# Reading an antibody interface on a Bacteroidota nucleotidyltransferase

The starting design is an antibody Fv modelled against a nucleotidyltransferase from Bacteroidota, possibly a single domain of that protein. Every structure and binding outcome here is a prediction, and nothing has been measured.

Target: MVVERQKIRARLAAIKPILAQRYPIDSLAFFGSVARNEATNTSDIDILVEFNKPIGFQFFSLAKDLEDYLQMPVDLVSRNGIKPAYFVAIEPDLIYV

Starting design: VH: QVQLQESGPGLVKPSETLSLTCTVSGFSYDNEFLHWVRQAPGKGLEWLGVIFGFDYALYNTPFTSRLTISVDTSKNQFSLKLSSVTAADTAVYYCARNYRTAIEHWGQGTLVTVSS VL: EIVLTQSPDFQSVTPKEKVTITCRASQSVSSFLHWYQQKPDQSPKLLIKHVSTLLSGIPSRFSGSGSGTDFTLTINSLEAEDAATYYCQQNTGNLATFGQGTKLEIK

Predicted starting complex, target first:
Amino acid sequence: MVVERQKIRARLAAIKPILAQRYPIDSLAFFGSVARNEATNTSDIDILVEFNKPIGFQFFSLAKDLEDYLQMPVDLVSRNGIKPAYFVAIEPDLIYV
Amino acid sequence: QVQLQESGPGLVKPSETLSLTCTVSGFSYDNEFLHWVRQAPGKGLEWLGVIFGFDYALYNTPFTSRLTISVDTSKNQFSLKLSSVTAADTAVYYCARNYRTAIEHWGQGTLVTVSS
Amino acid sequence: EIVLTQSPDFQSVTPKEKVTITCRASQSVSSFLHWYQQKPDQSPKLLIKHVSTLLSGIPSRFSGSGSGTDFTLTINSLEAEDAATYYCQQNTGNLATFGQGTKLEIK
């Protein structure tokens, strides 16, 4: 019940500039059940990231850092590598920070 | 319930190209981090490489000149091509997929024998 | 390249005993060290991610510890079904590597 979109938006906005010092992040957004205010206490948070250059296995480091910061499971998705149909499906839910 | 299945010829002649395909099922629309790992008979696991996005691949150092990993997103498949094979390339080949930050989903493996 | 060296290569153990397997990295791998179990004629199975995080469905007799370059997998009170080969694996840079493996047999 307690995972609210405004809280997640504020937390992600706070960490984004710190993460951008370590990772080549262009944009950061969330989507899915959290963004639609439909999340439950068992929900993952879906995060879309765009990079300005390839990062290799540091993608896993970024995902881990986000989970540690948010204290909840994160599904991290790279804008650069998602299927077009998937992007069309999530685009209405996107909330950029 | 993600499932991965390797397919391809079980026998390849020396000096030819080993070619395998992995089909991923279980409904993911997000980008995939897809690995190839092999295991020679009686030996340990050897990481070959990974692909993420449509065209960004990392290869283990001994294979950089011989290995290509590619993705066909329209078919939910990714493939391995290993050129100029020798008997030392005889192994069980696994495709595998990350869940979150670690390799969690593995195919059942396919034996490829390199022999005349 | 980061080389992972496991010890021992092989161990024959009695059920109910505690088993310790070590993995030493040639360079720091931070917390990106994972443990896999492979039973004969099966695919590898992820047991522990990030040094110490036990995957759902893995028995609590398995635990992991360590940091930097020295890591340990522990099996408290070994069971017969734990006969397998165990691998550590790292993914901190542009390459992933596996340790050479540790085979456990039941006496």
């Amino acid at each position: 019940m307690v995972v609210e979109r405004q809280k997640i938006r504020a937390r992600l906005a706070a960490i984004k500039p710190i993460l951008a010092q370590r990772y080549p992040i262009d944009s950061l957004a969330f989507f899915g059940s959290v963004a639609r205010n439909e999340a439950t206490n068992t929900s993952d948070i879906d995060i879309l990231v765009e990079f300005n250059k390839p990062i290799g296995f540091q993608f896993f480091s970024l995902a881990k850092d986000l989970e540690d910061y948010l204290q909840m499971p994160v599904d991290l998705v790279s804008r650069n590598g998602i299927k077009p149909a998937y992007f069309v499906a999530i685009e209405p839910d996107l909330i950029y920070v | 319930q993600v499932q991965l299945q390797e397919s391809g010829p079980g026998l390849v002649k020396p000096s030819e190209t080993l070619s395998l395909t992995c089909t991923v099922s279980g409904f993911s629309y997000d980008n995939e981090f897809l690995h190839w790992v092999r295991q020679a008979p009686g030996k340990g696991l050897e990481w070959l490489g990974v692909i993420f996005g449509f065209d960004y691949a990392l290869y283990n150092t001994p294979f950089t000149s011989r290995l290509t990993i590619s993705v066909d997103t329209s078919k939910n498949q990714f493939s391995l091509k290993l050129s100029s094979v020798t008997a030392a390339d005889t192994a069980v080949y696994y495709c595998a997929r990350n869940y979150r930050t670690a390799i969690e989903h593995w195919g059942q493996g396919t034996l490829v024998t390199v022999s005349s | 390249e980061i080389v992972l060296t496991q010890s021992p290569d092989f161990q024959s153990v009695t059920p109910k005993e505690k088993v310790t397997i070590t993995c030493r990295a040639s360079q720091s791998v931070s917390s990106f060290l994972h443990w896999y179990q492979q039973k004969p004629d099966q695919s590898p199975k992820l047991l522990i991610k990030h040094v110490s995080t036990l995957l759902s469905g893995i028995p609590s007799r398995f635990s992991g510890s360590g940091s930097g370059t020295d890591f340990t997998l522990t099996i408290n009170s070994l069971e017969a079904e734990d006969a397998a080969t165990y691998y550590c694996q790292q993914n901190t840079g542009n390459l992933a590597t596996f340790g050479q493996g540790t085979k456990l047999e039941i006496k």

Binder residues carry HC or LC for the heavy or light chain, and residues without a prefix belong to the target. Numbering runs sequentially along each chain, without an antibody scheme.

Target Phe57 sits among HC His35, HC Trp47, HC Val50, HC Leu58, LC Asn91 and LC Ala96. On the same helix, Phe59 and Phe60 meet HC Phe33. The first two heavy-chain loops extend toward Ser78 and Gly81, while the third reaches Asp44. This design is the first reference, and a variant replaces the reference only by ranking above it.

## HC Y99F

HC Tyr99, in CDR-H3, only grazes Asp44. What happens without its hydroxyl?

The predicted effect is neutral, and the reference stands. Phenylalanine finds no steady contact, which suggests that the hydroxyl contributes little.

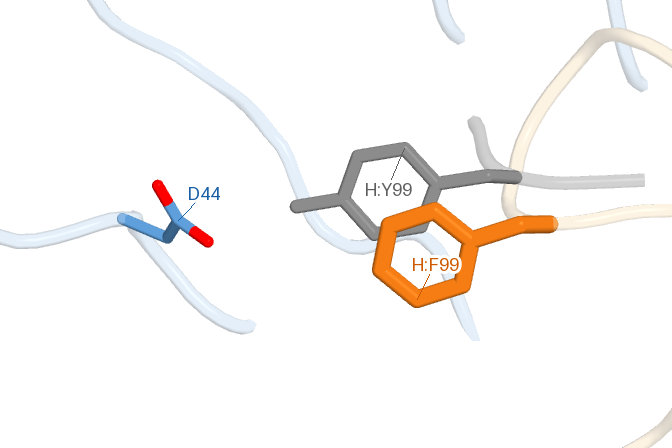
HC Y99F near Asp44, with the old side chain gray, the new one orange and the target blue. Dashes in these pictures mark polar contacts in a single prediction; the text counts only contacts that most of the models share.

## HC F54Q

HC Phe54, in CDR-H2, rests against Gly81 in a target loop. How does a polar glutamine fare there?

It ranks about level, so the substitution is left behind. Glutamine only brushes Gly81 and Ile82, while LC Gly93 gains a backbone hydrogen bond with Phe57. The ring seems dispensable.

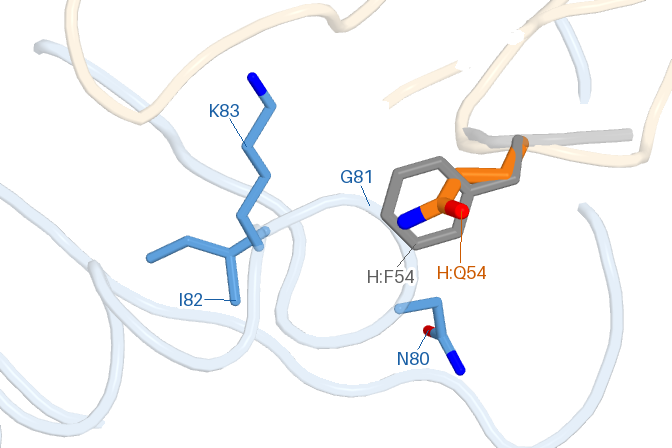
HC F54Q beside Asn80, Gly81, Ile82 and Lys83.

## HC R100K

HC Arg100, in CDR-H3, forms a salt bridge with Asp44 and a hydrogen bond to the Val74 backbone. What does lysine do in its place?

The predicted effect is negligible, and arginine stays. Lysine keeps the salt bridge but loses the hydrogen bond, so the charge pair probably matters more.

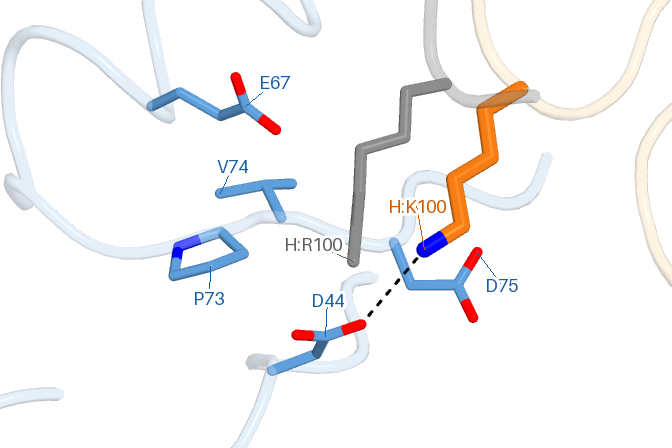
HC R100K with Asp44, Glu67 and Val74.

## LC G93F

LC Gly93, in CDR-L3, lies just within reach of Phe57. What comes of giving it an aromatic ring?

Little changes in the prediction, and glycine is retained. Phenylalanine also merely grazes Phe57, although HC Tyr29 picks up contact with Ile82. The added bulk apparently finds no surface to cover.

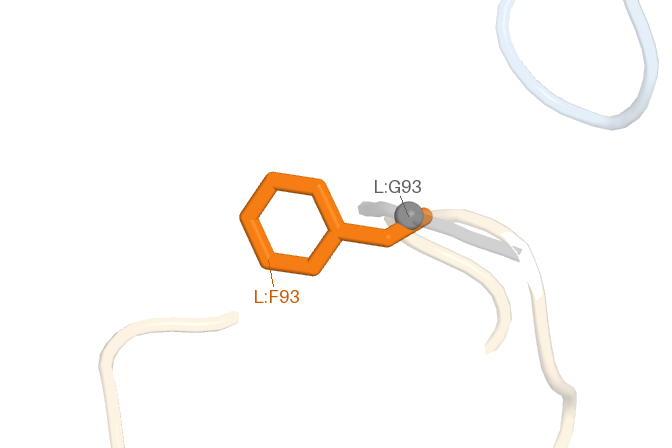
LC G93F, with no target residue near enough to draw.

## HC N98E

HC Asn98, in CDR-H3, lies against Phe60. How does the site respond to glutamate?

The predicted effect is strongly negative, and the substitution is discarded. The variant has no reliable placement on the target, so its contacts cannot be read. A longer side chain carrying a charge beside a hydrophobic ring is a plausible cause.

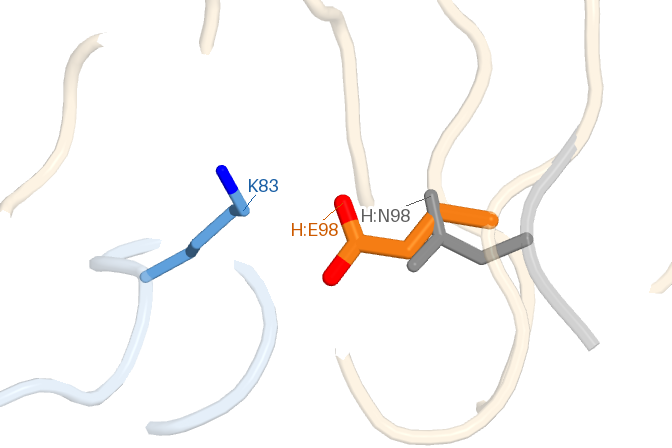
HC N98E with Lys83, the old binder overlaid on the new pose.

## HC N98Q

Suppose the same asparagine beside Phe60 becomes glutamine, still a neutral amide but one carbon longer. What then?

Here the predicted effect is negative, though less severe, and asparagine stays. The pose is again uncertain. Together, these trials suggest that extra length fits poorly and that charge adds to the cost.

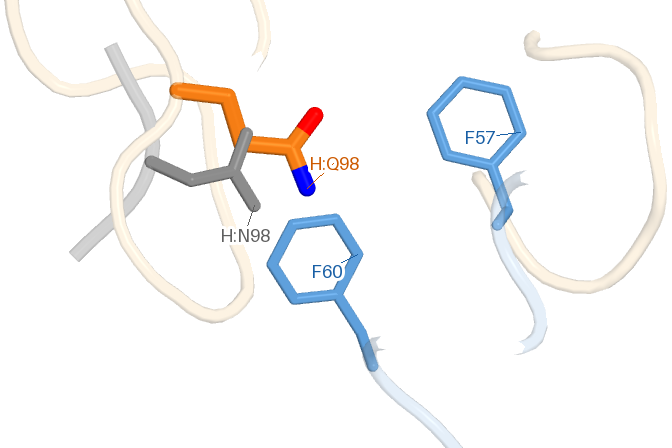
HC N98Q near Phe57 and Phe60.

## HC R100W

Return to HC Arg100 and its bonds to Asp44 and Val74. What if it becomes tryptophan?

Arginine is kept, because the predicted effect is strongly negative. No dependable pose emerges. Since lysine is tolerated, the likely trouble is the loss of positive charge, the rigid bulk of the ring, or both.

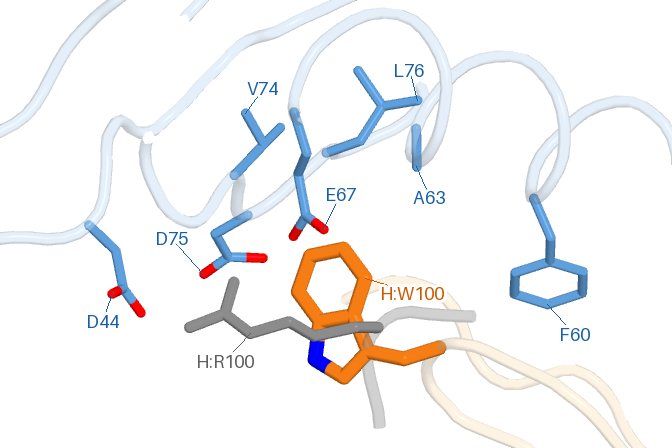
HC R100W among Asp44, Phe60, Ala63 and Val74.

## HC F54V

How does a small, branched valine compare with the HC Phe54 ring on Gly81?

The two rank about equally, leaving the reference unchanged. Valine makes no lasting target contact, and the backbone bond between LC Gly93 and Phe57 appears again. This position seems to carry little of the interface.

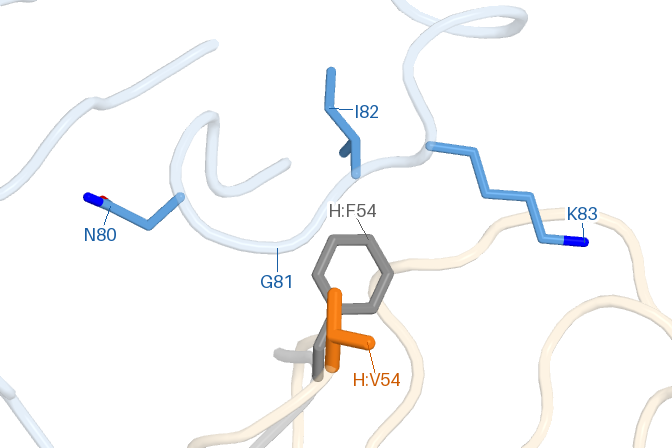
HC F54V beside the target loop from Asn80 to Lys83.

## HC F52Y

HC Phe52, in CDR-H2, lies over Gly56. What does adding a hydroxyl do?

The predicted effect is positive, and this variant becomes the reference. Tyrosine keeps the packing and hydrogen-bonds to the Gly56 backbone. Phe57 also gains contact with HC Phe33 and a backbone bond with LC Gly93. Glycine leaves its backbone accessible, which probably suits a ring with a polar tip.

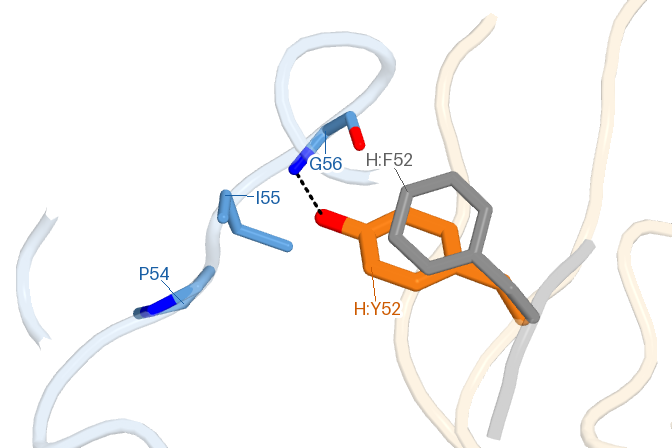
HC F52Y with Pro54, Ile55 and Gly56.

## HC G53F

Next door, HC Gly53 skims Asn80 and Gly81. What happens when phenylalanine takes its place?

This substitution has a positive predicted effect and joins HC F52Y in the reference. The ring contacts Phe51, Ile55, Phe59, Ser78, Asn80 and Gly81. It appears to fill a partly hydrophobic hollow, outweighing a lost hydrogen bond from HC Asn76 to Lys83.

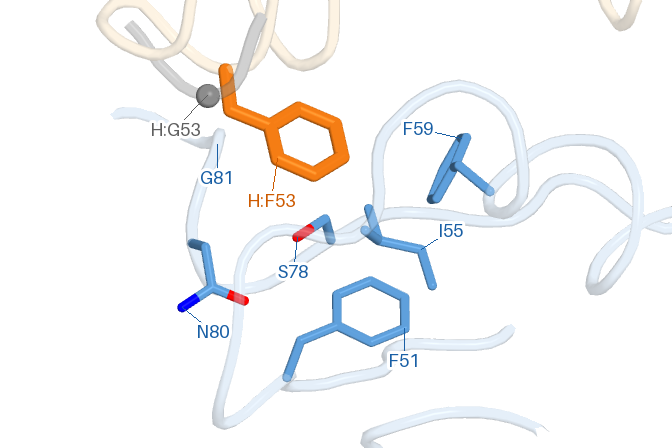
HC G53F among Phe51, Ile55, Phe59 and Ser78.

## LC S31G

LC Ser31, in CDR-L1, makes glancing contact with Lys64. Does removing its side chain matter?

The predicted effect is neutral, and serine remains. Glycine has no steady contact, and LC His50 also loses its packing against Lys64, suggesting that this edge contributes little.

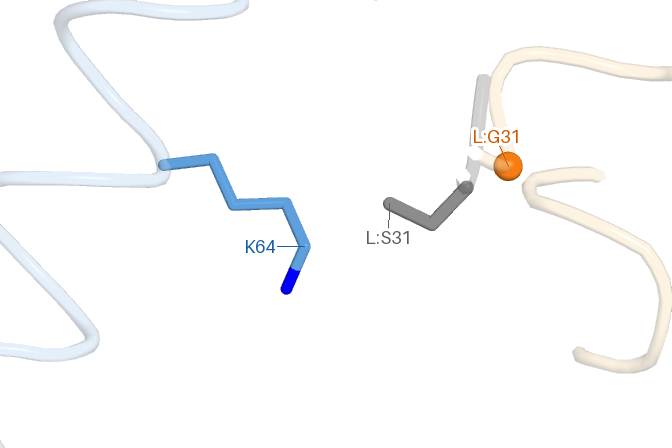
LC S31G near Lys64.

## LC G93F on the current reference

LC Gly93 now shares a backbone hydrogen bond with Phe57. How does phenylalanine fare in this setting?

The ranking hardly moves, so glycine stays. The bond gives way to a faint contact with Phe57, and so seems inessential.

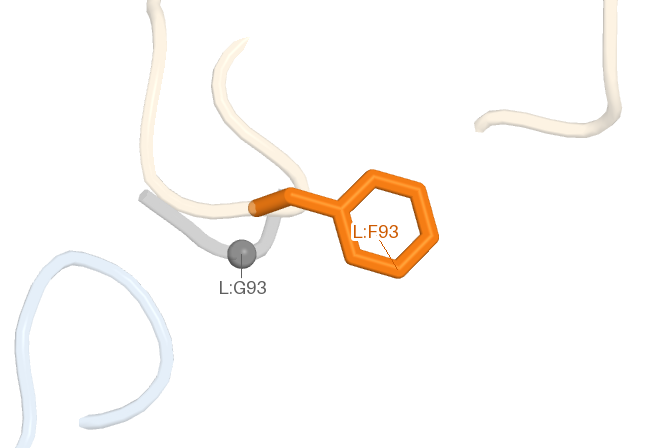
LC G93F, with no target residue within drawing range.

## HC F53Q

HC Phe53 touches the nonpolar Phe51, Ile55 and Phe59, as well as Ser78, Asn80 and Gly81. What does glutamine make of these mixed surroundings?

Its predicted effect is negative, and phenylalanine is kept. Glutamine hydrogen-bonds to Ser78 and still meets Asn80 and Gly81, but loses all three hydrophobic partners. The new bond apparently cannot repay that loss.

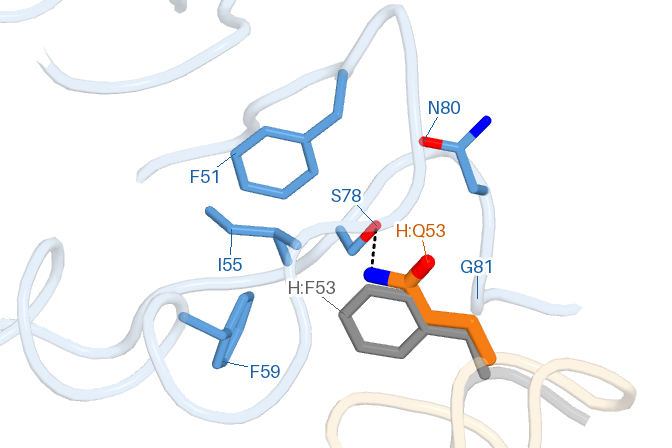
HC F53Q with Phe51, Ile55, Phe59 and Ser78.

## HC F54Y

HC Phe54 now leans on both Gly81 and Ile82. What does a hydroxyl do on this ring?

No clear change is predicted, and the reference holds. Tyrosine preserves the packing and adds hydrogen bonds to the Ile82 and Lys83 backbone. The contacts alone do not explain why this brings no gain.

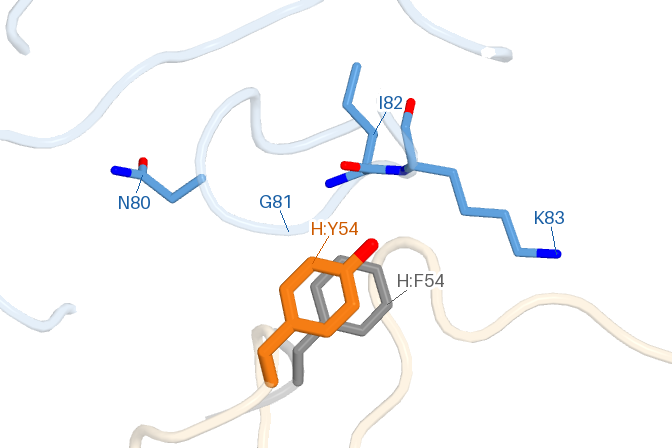
HC F54Y beside Gly81, Ile82 and Lys83.

## HC D30S

HC Asp30, in CDR-H1, sits against Ile82. What follows from changing it to serine?

The predicted effect is positive, and the substitution is carried forward. Serine keeps the Ile82 contact and hydrogen-bonds to the Ser78 backbone, while the HC Phe27 backbone gains a bond to Lys83. Three contacts lapse: HC Phe33 with Gly56, HC Asn98 with Phe60, and LC His50 with Lys64. A small, neutral hydroxyl probably suits backbone and a hydrophobic neighbor better than a carboxylate does.

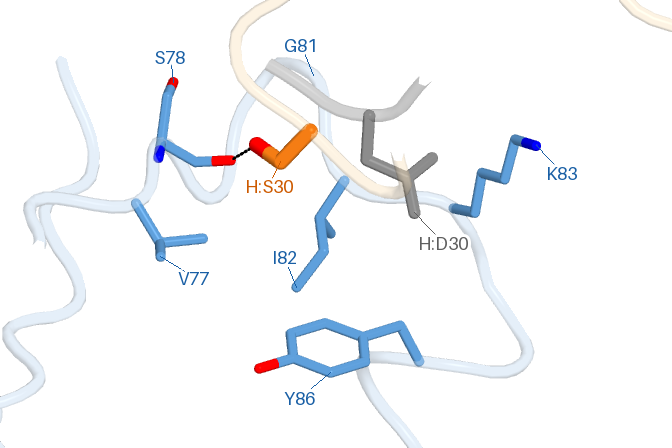
HC D30S with Ser78, Ile82 and Lys83.

## HC F53G

With HC Ser30 in place, HC Phe53 contacts Phe51, Ile55, Phe59, Ser78 and Gly81. What if it returns to glycine?

The reversal has a negative predicted effect, so the ring stays. Glycine only skims Asn80 and Gly81. Some packing returns elsewhere, but HC Phe27 and HC Tyr29 lose their bonds to Lys83, and HC Tyr52 loses one to Ile55. The ring may both fill the hollow and steady its neighbors.

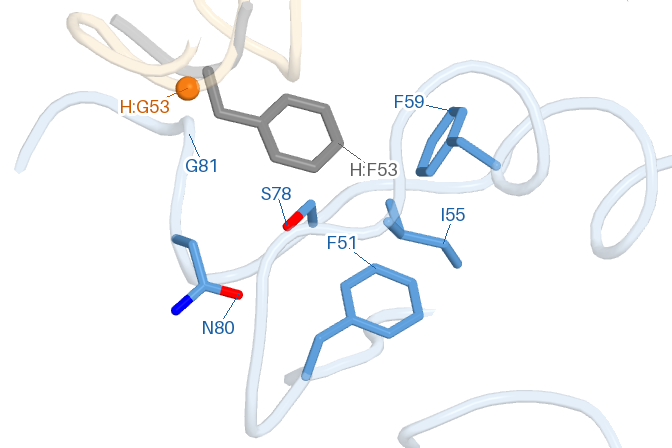
HC F53G among Phe51, Ile55, Phe59, Asn80 and Gly81.

## HC F33M

HC Phe33, in CDR-H1, meets Phe57, Phe59 and Phe60. How does a flexible, hydrophobic methionine compare?

The predicted effect is negative, and the reference is unchanged. Methionine reaches Phe57 and Phe60 but misses Phe59. HC Phe53 also loses Phe51, though HC Asn31 gains a backbone bond with Gly81. A broad, flat ring likely spans this aromatic cluster better.

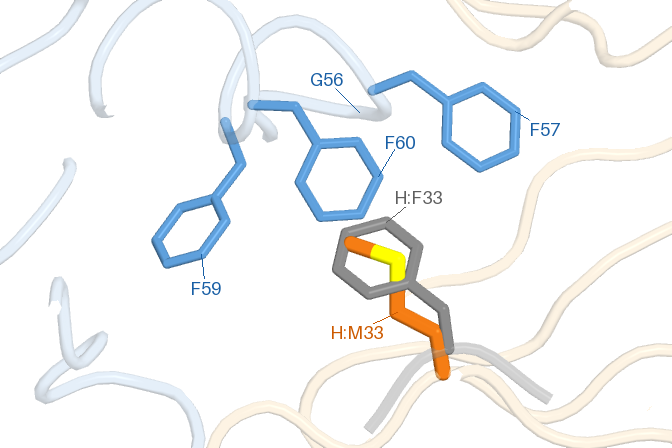
HC F33M with Phe57, Phe59 and Phe60.

## LC T92L

LC Thr92, in CDR-L3, lightly contacts Phe57, Gln58 and Ser61. What difference does leucine make?

Essentially none is predicted, and threonine stays. Leucine grazes only Ser61, while HC Phe33 regains Gly56 and LC Gly93 loses its bond with Phe57. The position appears peripheral.

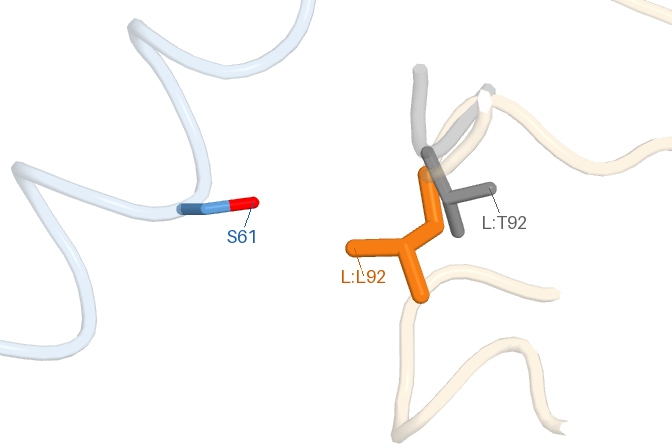
LC T92L near Ser61.

## The design with HC D30S/F52Y/G53F

The best design of the series carries these three substitutions. It ranks far above the start in predicted binding, and its interface is modelled with confidence.

Its sequence: VH: QVQLQESGPGLVKPSETLSLTCTVSGFSYSNEFLHWVRQAPGKGLEWLGVIYFFDYALYNTPFTSRLTISVDTSKNQFSLKLSSVTAADTAVYYCARNYRTAIEHWGQGTLVTVSS VL: EIVLTQSPDFQSVTPKEKVTITCRASQSVSSFLHWYQQKPDQSPKLLIKHVSTLLSGIPSRFSGSGSGTDFTLTINSLEAEDAATYYCQQNTGNLATFGQGTKLEIK

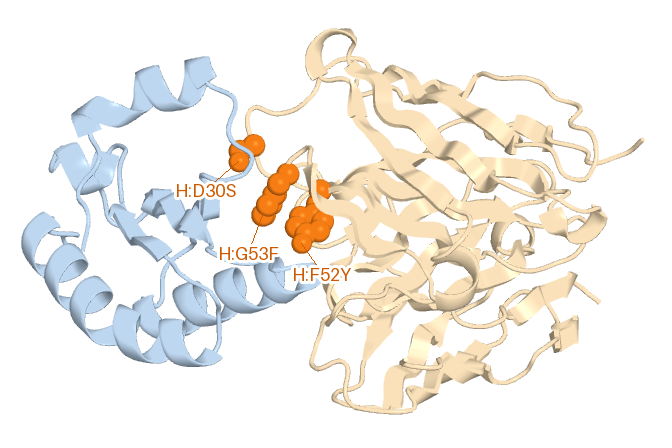
The whole complex, with the target pale blue, the binder pale orange and the HC D30S/F52Y/G53F side chains as orange spheres.

## What this target wants from a binder

The predictions favor aromatic packing on the target's hydrophobic face. Both chains enclose Phe57, HC Phe33 spans Phe57, Phe59 and Phe60, and HC Phe53 occupies the hollow by Phe51 and Ile55. Around that core, they favor hydroxyls that reach the target backbone, from HC Tyr52 to Ile55 and Gly56 and from HC Ser30 to Ser78. A positive side chain, arginine or lysine, suits HC position 100 opposite Asp44.

HC positions 54 and 99 and LC positions 31, 92 and 93 tolerate the substitutions tried, without predicted gain. The predictions argue against replacing HC Phe33 with methionine, making HC Phe53 tiny or polar, lengthening HC Asn98 (especially with a negative charge), or trading the charge of HC Arg100 for a bulky ring.